Student: How does a nanobody grip a site where greasy leucines, prolines and a tyrosine lie among charged arginines? The target is a DUF952 domain-containing protein from Micromonospora.

Target sequence: MKLYHFTCSDAARLIERCGHLLPYPQVQLDGRKLVWFTDLEAPNRATLGLTSIRLHCDRMEYRVTVDVDAIRWVQYARQFTGRDRRRALSLNEAPGALPLHWLVLAEPVPVIAVERAR

Starting nanobody: QVQLQESGGGLVQAGGSLRLSCAASGSILSILLMDWDRQAPGKQRELVATIIPYLPPKYADSVKGRFTISRDNAKNTVYLQMNSLKPEDTAVYYCNAFIIDEDGNLRNYWGQGTQVTVSS

This is the structural model for those sequences.
């Protein structure tokens, strides 16, 4: 299925060099390494959960397209319990977020296209 | 804050070997990719070798079979073993890394470069 990842210039340059989206450690998930996707072709910043005032780049600058089977975030998050569950749920609570549209994988993903988002 | 420190360059005769090192230090959560680029006088900078977690290393065609990239994750260090050196390998070699800091930000970093000179 076609899925999308939105990111900034440094990540786009990384993809240009390696041809893949790589799993990143998630600070909020105790360093668990994930690749994030949306099934929305043209989301807004809030829809993706991009609420941090400490962002160093515009993560809406590039759209990355892949064709993979990924796990719905809300299903993936069911594995968490206790404190880890609370941390995972805090990601869903960003104002304007649509976490039902989020998908994840824990492995490198080949990239089909990288385009400036418009 | 992250810094890259290159070492191991120098003068060597054709057919000789050198080993370059690049150590990353500072606020590092993860290093996603490290590679070596080079730039000869009057030429454009070119990718030499790339090491990516989970995937095989990649090399420029001009160095395949002669150069080997490797990585020590415990030391946050990448190496380039350069064998059977040719005068055409004379260049400044740059370390490049894509690093996630402790706040989760991905950024691209470059070293200052190390000179490799291969005499005929």
């Amino acid at each position: 299925m076609k899925l999308y990842h939105f990111t900034c210039s440094d990540a786009a340059r990384l993809i240009e060099r390696c041809g893949h989206l790589l799993p990143y450690p998630q600070v909020q998930l105790d360093g668990r390494k994930l690749v994030w996707f949306t099934d929305l072709e043209a989301p807004n910043r809030a829809t993706l959960g991009l609420t941090s005032i400490r962002l160093h780049c515009d993560r809406m600058e590039y759209r990355v397209t892949v064709d993979v089977d990924a796990i719905r975030w809300v299903q993936y998050a069911r594995q968490f319990t206790g404190r880890d569950r609370r941390r995972a749920l805090s990601l869903n609570e960003a104002p304007g977020a649509l976490p039902l549209h989020w998908l994840v994988l824990a492995e490198p993903v080949p990239v089909i296209a990288v385009e400036r988002a418009r | 804050q992250v810094q890259l420190q290159e070492s191991g360059g120098g003068l060597v005769q054709a057919g000789g070997s050198l080993r370059l090192s690049c150590a990353a230090s500072g606020s590092i959560l993860s290093i996603l990719l490290m590679d070596w680029d080079r730039q000869a006088p009057g030429k454009q900078r070119e990718l030499v070798a790339t090491i990516i977690p989970y995937l095989p290393p990649k090399y420029a065609d001009s160095v395949k079979g002669r150069f080997t990239i490797s990585r020590d994750n415990a030391k946050n260090t990448v190496y380039l073993q350069m064998n059977s050196l040719k005068p055409e390998d004379t260049a400044v070699y740059y370390c490049n890394a894509f690093i996630i800091d402790e706040d989760g930000n991905l950024r691209n970093y470059w070293g200052q470069g190390t000179q490799v000179t291969v005499s005929s």

Tutor: It has to cover the nonpolar patches while leaving charged groups a partner or access to water. Every structure and outcome here is a prediction, untested by experiment. Numbering runs sequentially along each chain, with no antibody scheme. Each candidate is compared with the parent sequence, the best design so far.

Student: Suppose the binder carries L55H in CDR2, with F98M and L106S in CDR3. Would it bind more poorly?

Tutor: Yes, far more poorly, the predictions say. In the parent sequence, binder L55 rests on target H20, and F98 on target R13, L14 and R17. Binder L106 meets target A11 and Y24, and its backbone hydrogen-bonds to H56. The candidate has no reliable docked structure. Lost nonpolar packing may be why, but no change can be singled out.

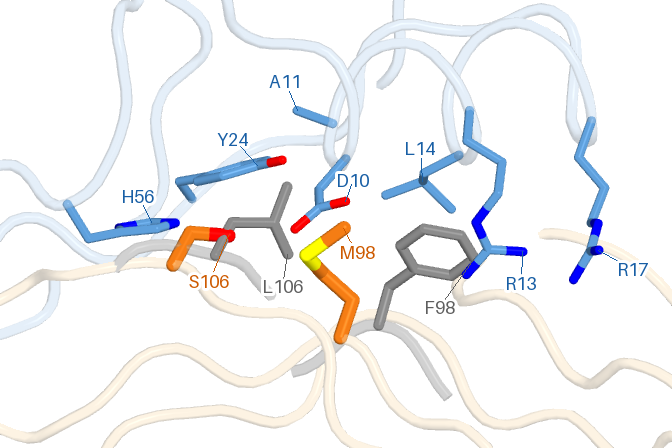
F98M and L106S near target R13, L14, R17 and Y24, with old side chains gray, new ones orange and target residues blue. Each close-up shows one of several predicted models, with close polar atoms joined by dashes; the discussion ignores those that don't recur across predictions.

Student: Do Y54F in CDR2, plus N96M and I100S in CDR3, improve binding?

Tutor: No, a large predicted regression, with no dependable pose. Binder Y54 originally lies against target P23 and P108, N96 grazes R17, and I100 covers Y24 and P25. Small, polar serine probably covers those rings badly, though the other changes may contribute.

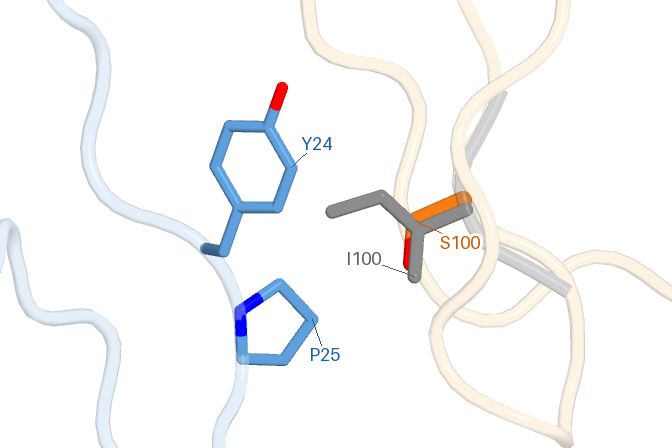
I100S beside target Y24 and P25.

Student: With F98R alone, would you call the binder stronger or weaker?

Tutor: Much weaker in the model, and its placement becomes uncertain. A ring that fits among target R13, L14 and R17 gives way to a positive charge, which those arginines presumably repel.

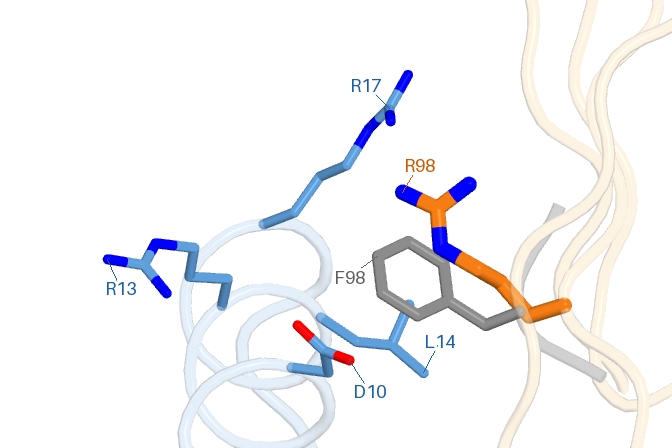
F98R among target D10, R13, L14 and R17.

Student: Relative to the parent sequence, is F98T with R107I, also in CDR3, tighter or looser?

Tutor: Predicted to be far looser, with no convincing pose. Threonine offers much less surface than the binder's F98 ring, while isoleucine replaces an arginine lying against target H56. Either could hurt.

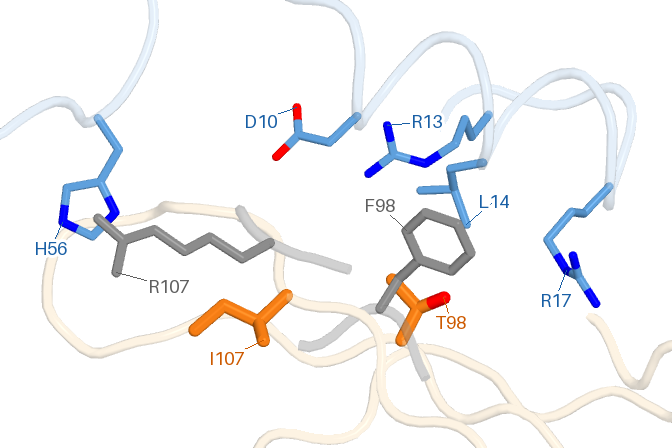
F98T and R107I with target R13, L14, R17 and H56.

Student: Is F98I likely to make the binder stickier?

Tutor: No, likely far less sticky, and again the model cannot place it confidently. Isoleucine is nonpolar, so greasiness alone seems insufficient. I infer that a broad, flat ring suits target L14 and the neighbouring arginine stems.

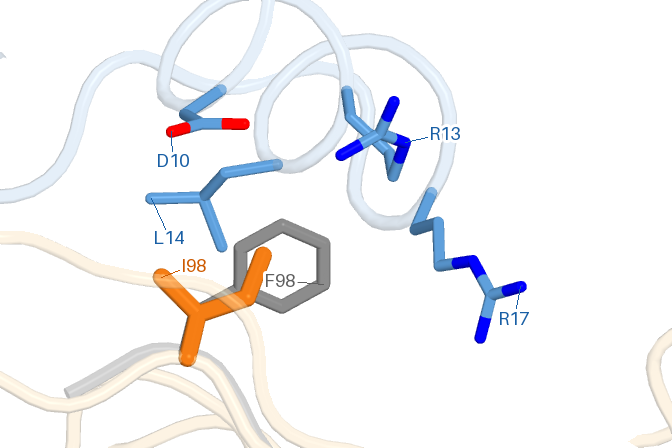
F98I near target R13, L14 and R17.

Student: Suppose L29V were present in CDR1. Would the binder be poorer?

Tutor: No, predicted to be about as good as before. Leucine sits against target P25, whereas the shorter valine only brushes it, suggesting that this contact matters little. The parent sequence stays.

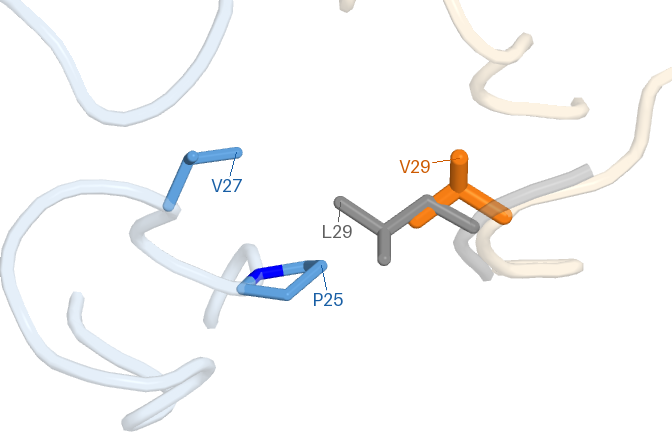
L29V beside target P25 and V27.

Student: Does L32Y in CDR1, with G104N in CDR3, represent an improvement?

Tutor: No, a predicted regression. Binder L32 touches target L14 and Y24. Tyrosine keeps L14 and trades Y24 for packing and hydrogen bonds at the backbone-exposed L22 and P23. Binder N104, where glycine has no lasting contact, gains a backbone hydrogen bond with target Y24 and touches V27. But binder L29 and S30 both leave target P25, so the bulkier residues may be displacing CDR1.

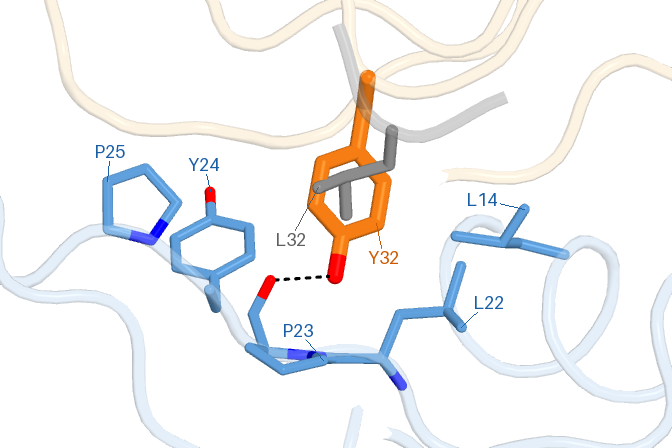
L32Y with target L14, L22, P23, Y24 and P25.

Student: If L32D and L106F were made, would binding be stronger or weaker?

Tutor: Much weaker by prediction, with no trustworthy pose. Aspartate brings charge to the nonpolar patch at target L14 and Y24, and phenylalanine may crowd the space by A11. Their effects cannot be separated.

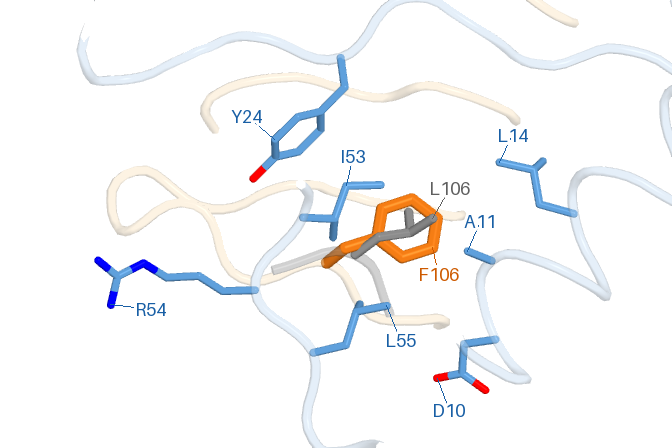
L106F near target A11, L14 and Y24.

Student: Is K58T in CDR2, together with N96L, tighter or looser?

Tutor: Looser, as modelled. Binder L96 settles against target R17, which asparagine only skims. However, threonine loses the long lysine's hydrogen bond to the target C18 backbone, and binder Y54 slips off P23. Those losses appear to outweigh the gain.

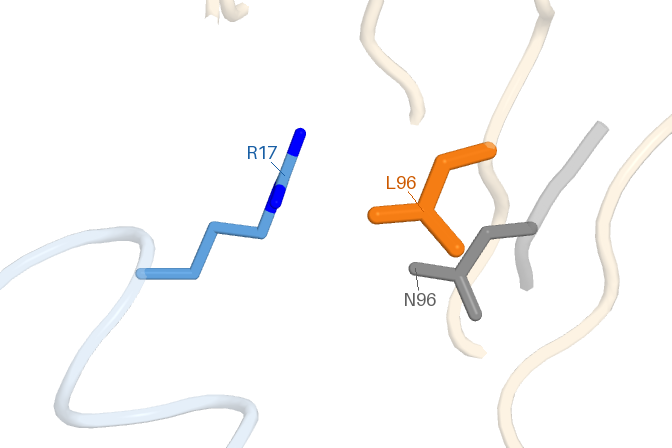
N96L beside target R17.

Student: Are F98M and R107L likely to make it stickier?

Tutor: No, likely far less sticky, without a credible pose. Flexible methionine may poorly replace the ring against target L14, and leucine may not reproduce arginine's fit on H56. This pairing isolates neither.

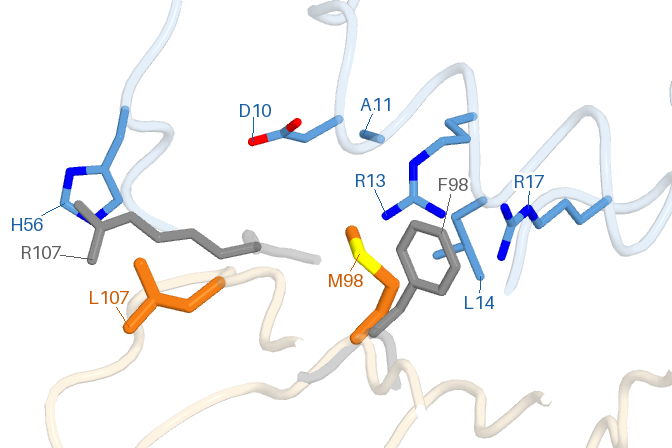
F98M and R107L with target R13, L14, R17 and H56.

Student: Suppose L32M were present, with N108Q in CDR3. Would the binder be poorer?

Tutor: No, better in the predictions. Methionine keeps leucine's contacts with target L14 and Y24 and also reaches L22. Binder N108 only skirts target D10 and R13, while the longer glutamine hydrogen-bonds to R13. Extra reach plausibly helps at either position. Both changes enter the parent sequence.

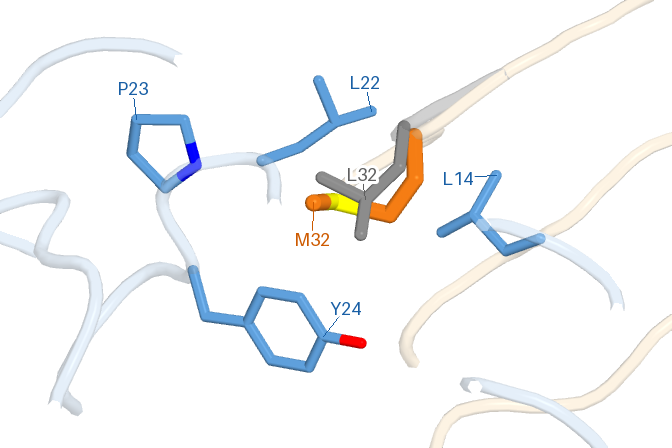
L32M with target L14, L22, P23 and Y24.

Student: Does D103Y in CDR3, with R107Q, improve on that?

Tutor: No, a computed regression. Binder D103 forms a salt bridge with target R54, which tyrosine can only lean on. Q107 retains the H56 contact. Binder N105 shifts its hydrogen bonding from target H56 toward the backbone of target L55, F98 leaves R17, and Q108 loses its bond to R13. The missing charge pair is one plausible cause.

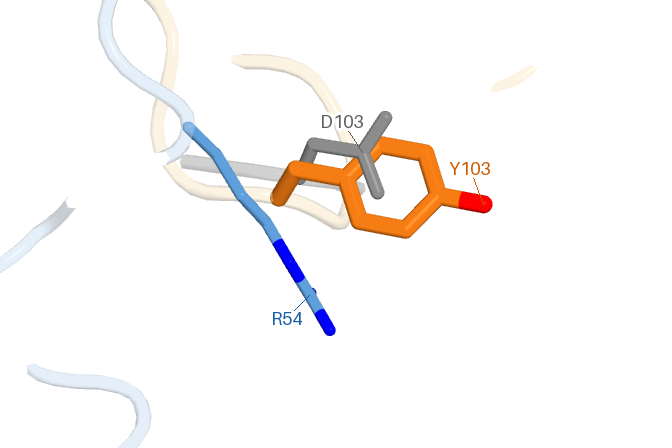
D103Y beside target R54.

Student: With M34V in CDR1, P57T in CDR2 and E102L in CDR3, is the binder stronger or weaker?

Tutor: Stronger, by prediction. None of the old residues steadily contacts the target, and of the new ones only L102 brushes it, at V27. Elsewhere, binder L33 gains target R17, and binder L55 gains C18 and L22. Meanwhile framework D37 loses its salt bridge to R17, F98 leaves R17, and I52 leaves L22. The loops may be resettling, but the contacts give no clear explanation. All three changes carry forward.

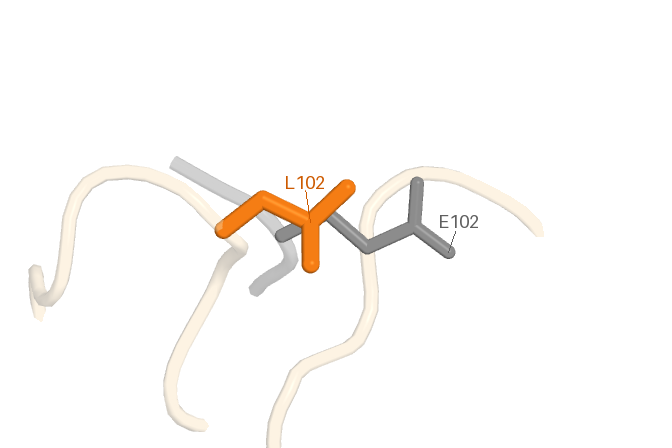
E102L, with no target residue close enough to be drawn.

Student: Relative to that parent sequence, is P53A in CDR2 tighter or looser?

Tutor: Tighter in the model. Proline and alanine alike hardly reach target L22. Yet binder Y54 now lies against L22 and hydrogen-bonds to the P23 backbone, and binder L55 reaches P108, although N105 loses a bond to the H56 backbone. Perhaps a small residue without proline's rigid ring lets its neighbours seat better. P53A joins the parent sequence.

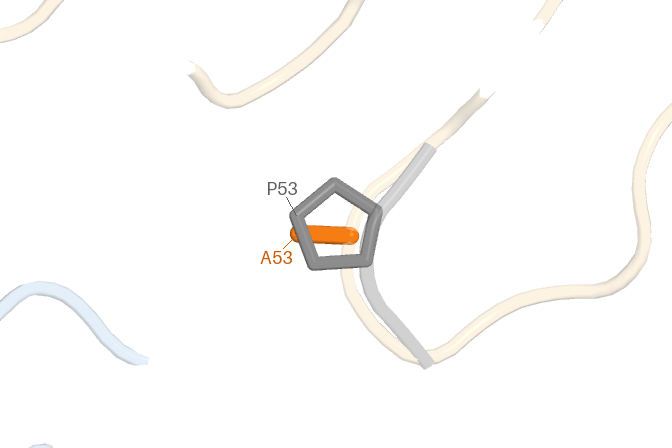
P53A, with no target residue near enough to show.

Student: Are A53L, L55V and L102I likely to make it stickier?

Tutor: No, likely much less sticky. Binder L55 spans target C18, H20, L22 and P108, and valine holds none of them steadily. L53 still only grazes L22, and I102 loses the faint V27 contact. Binder M32 regains L14, which it has drifted from in the parent sequence. Shortening position 55 is the leading suspect, though it is not isolated.

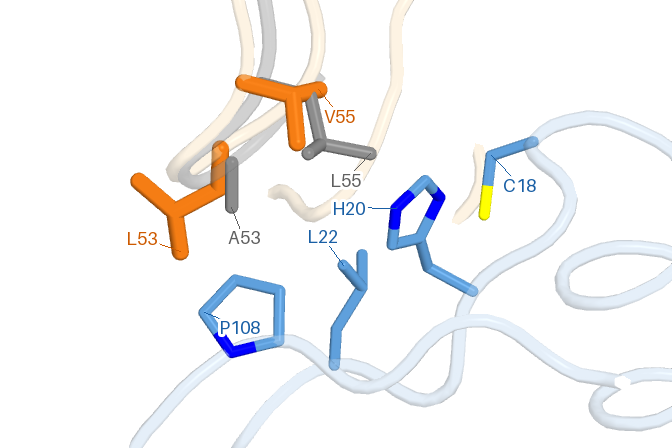
L55V and A53L with target C18, H20, L22 and P108.

Student: Suppose L33I in CDR1 and R107Y were present. Would binding be poorer?

Tutor: Yes, predicted to be far poorer. Isoleucine keeps leucine's contact with target L14 but misses R17, while tyrosine still rests on H56. Binder M32 picks up L14, but L106 leaves Y24 and Q108 loses its backbone bond with D10. Altered branching or added bulk may disturb the fit.

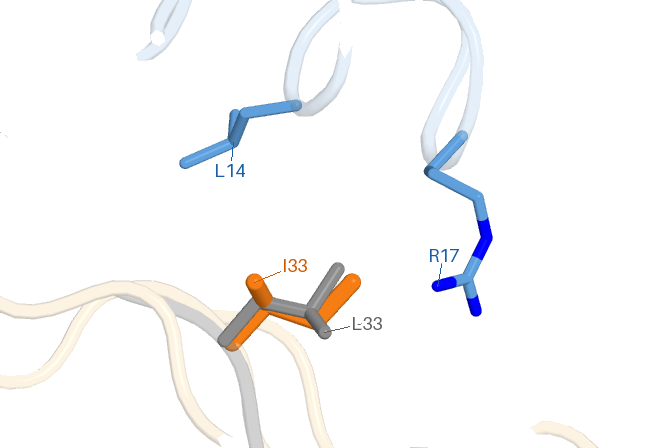
L33I beside target L14 and R17.

Student: Does S30P in CDR1 represent an improvement?

Tutor: No, a predicted regression. Proline touches target P25 just as serine does, and binder D103 adds packing against R54. But binder L29 leaves P25 and L33 leaves R17, possibly because proline constrains the CDR1 backbone.

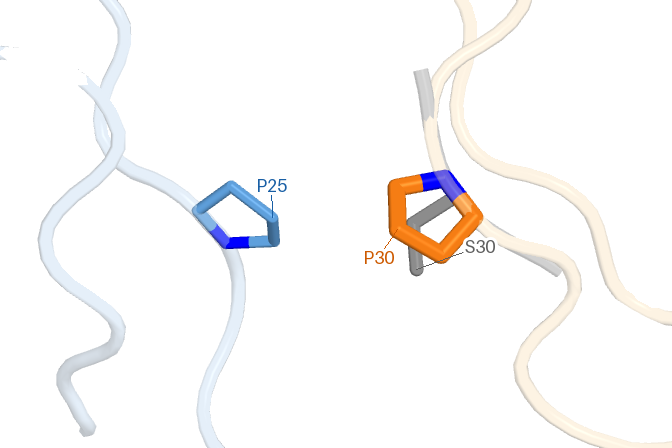
S30P beside target P25.

Student: Which design comes out best overall?

Tutor: The one carrying L32M, M34V, P53A, P57T, E102L and N108Q. It has a confidently modelled interface and is predicted to bind far better than the start.

Final sequence: QVQLQESGGGLVQAGGSLRLSCAASGSILSIMLVDWDRQAPGKQRELVATIIAYLPTKYADSVKGRFTISRDNAKNTVYLQMNSLKPEDTAVYYCNAFIIDLDGNLRQYWGQGTQVTVSS

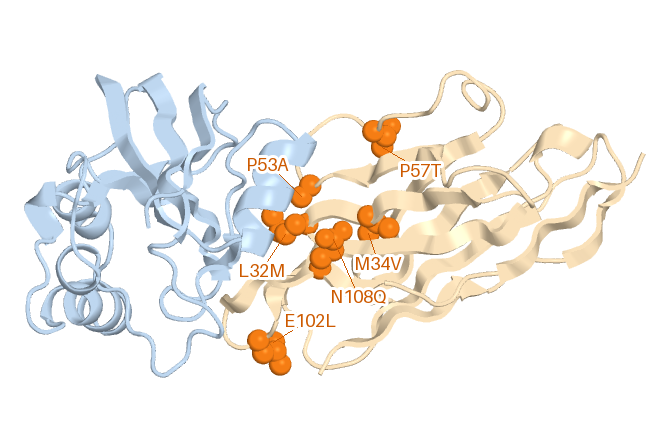
The final complex, with the target pale blue, the binder pale orange and side chains that differ from the start as orange spheres.

Student: So what does this target want from a binder?

Tutor: The predictions favor well-fitted nonpolar side chains with polar partners around them. The clearest case is binder F98, an aromatic ring against target R13 and L14, where arginine and isoleucine each cost heavily. With less certainty, because the changes come in groups, they favor methionine at binder 32, leucine at 33 and 106, and isoleucine at 100, together covering target L14, L22 and Y24. In CDR2, they favor Y54 and L55 over the patch from target C18 to P23 and P108, with small alanine at 53 beside them.

For polar partners, the favored design pairs binder D35 with target R17, D103 with R54, Q108 with R13 and N105 with H56, and keeps R107 against H56. The predictions argue against proline at binder 30 or 53, charge in the nonpolar patches, and shortening the central packing residues. They also warn against judging a change by its own new contacts, since its neighbours may lose theirs.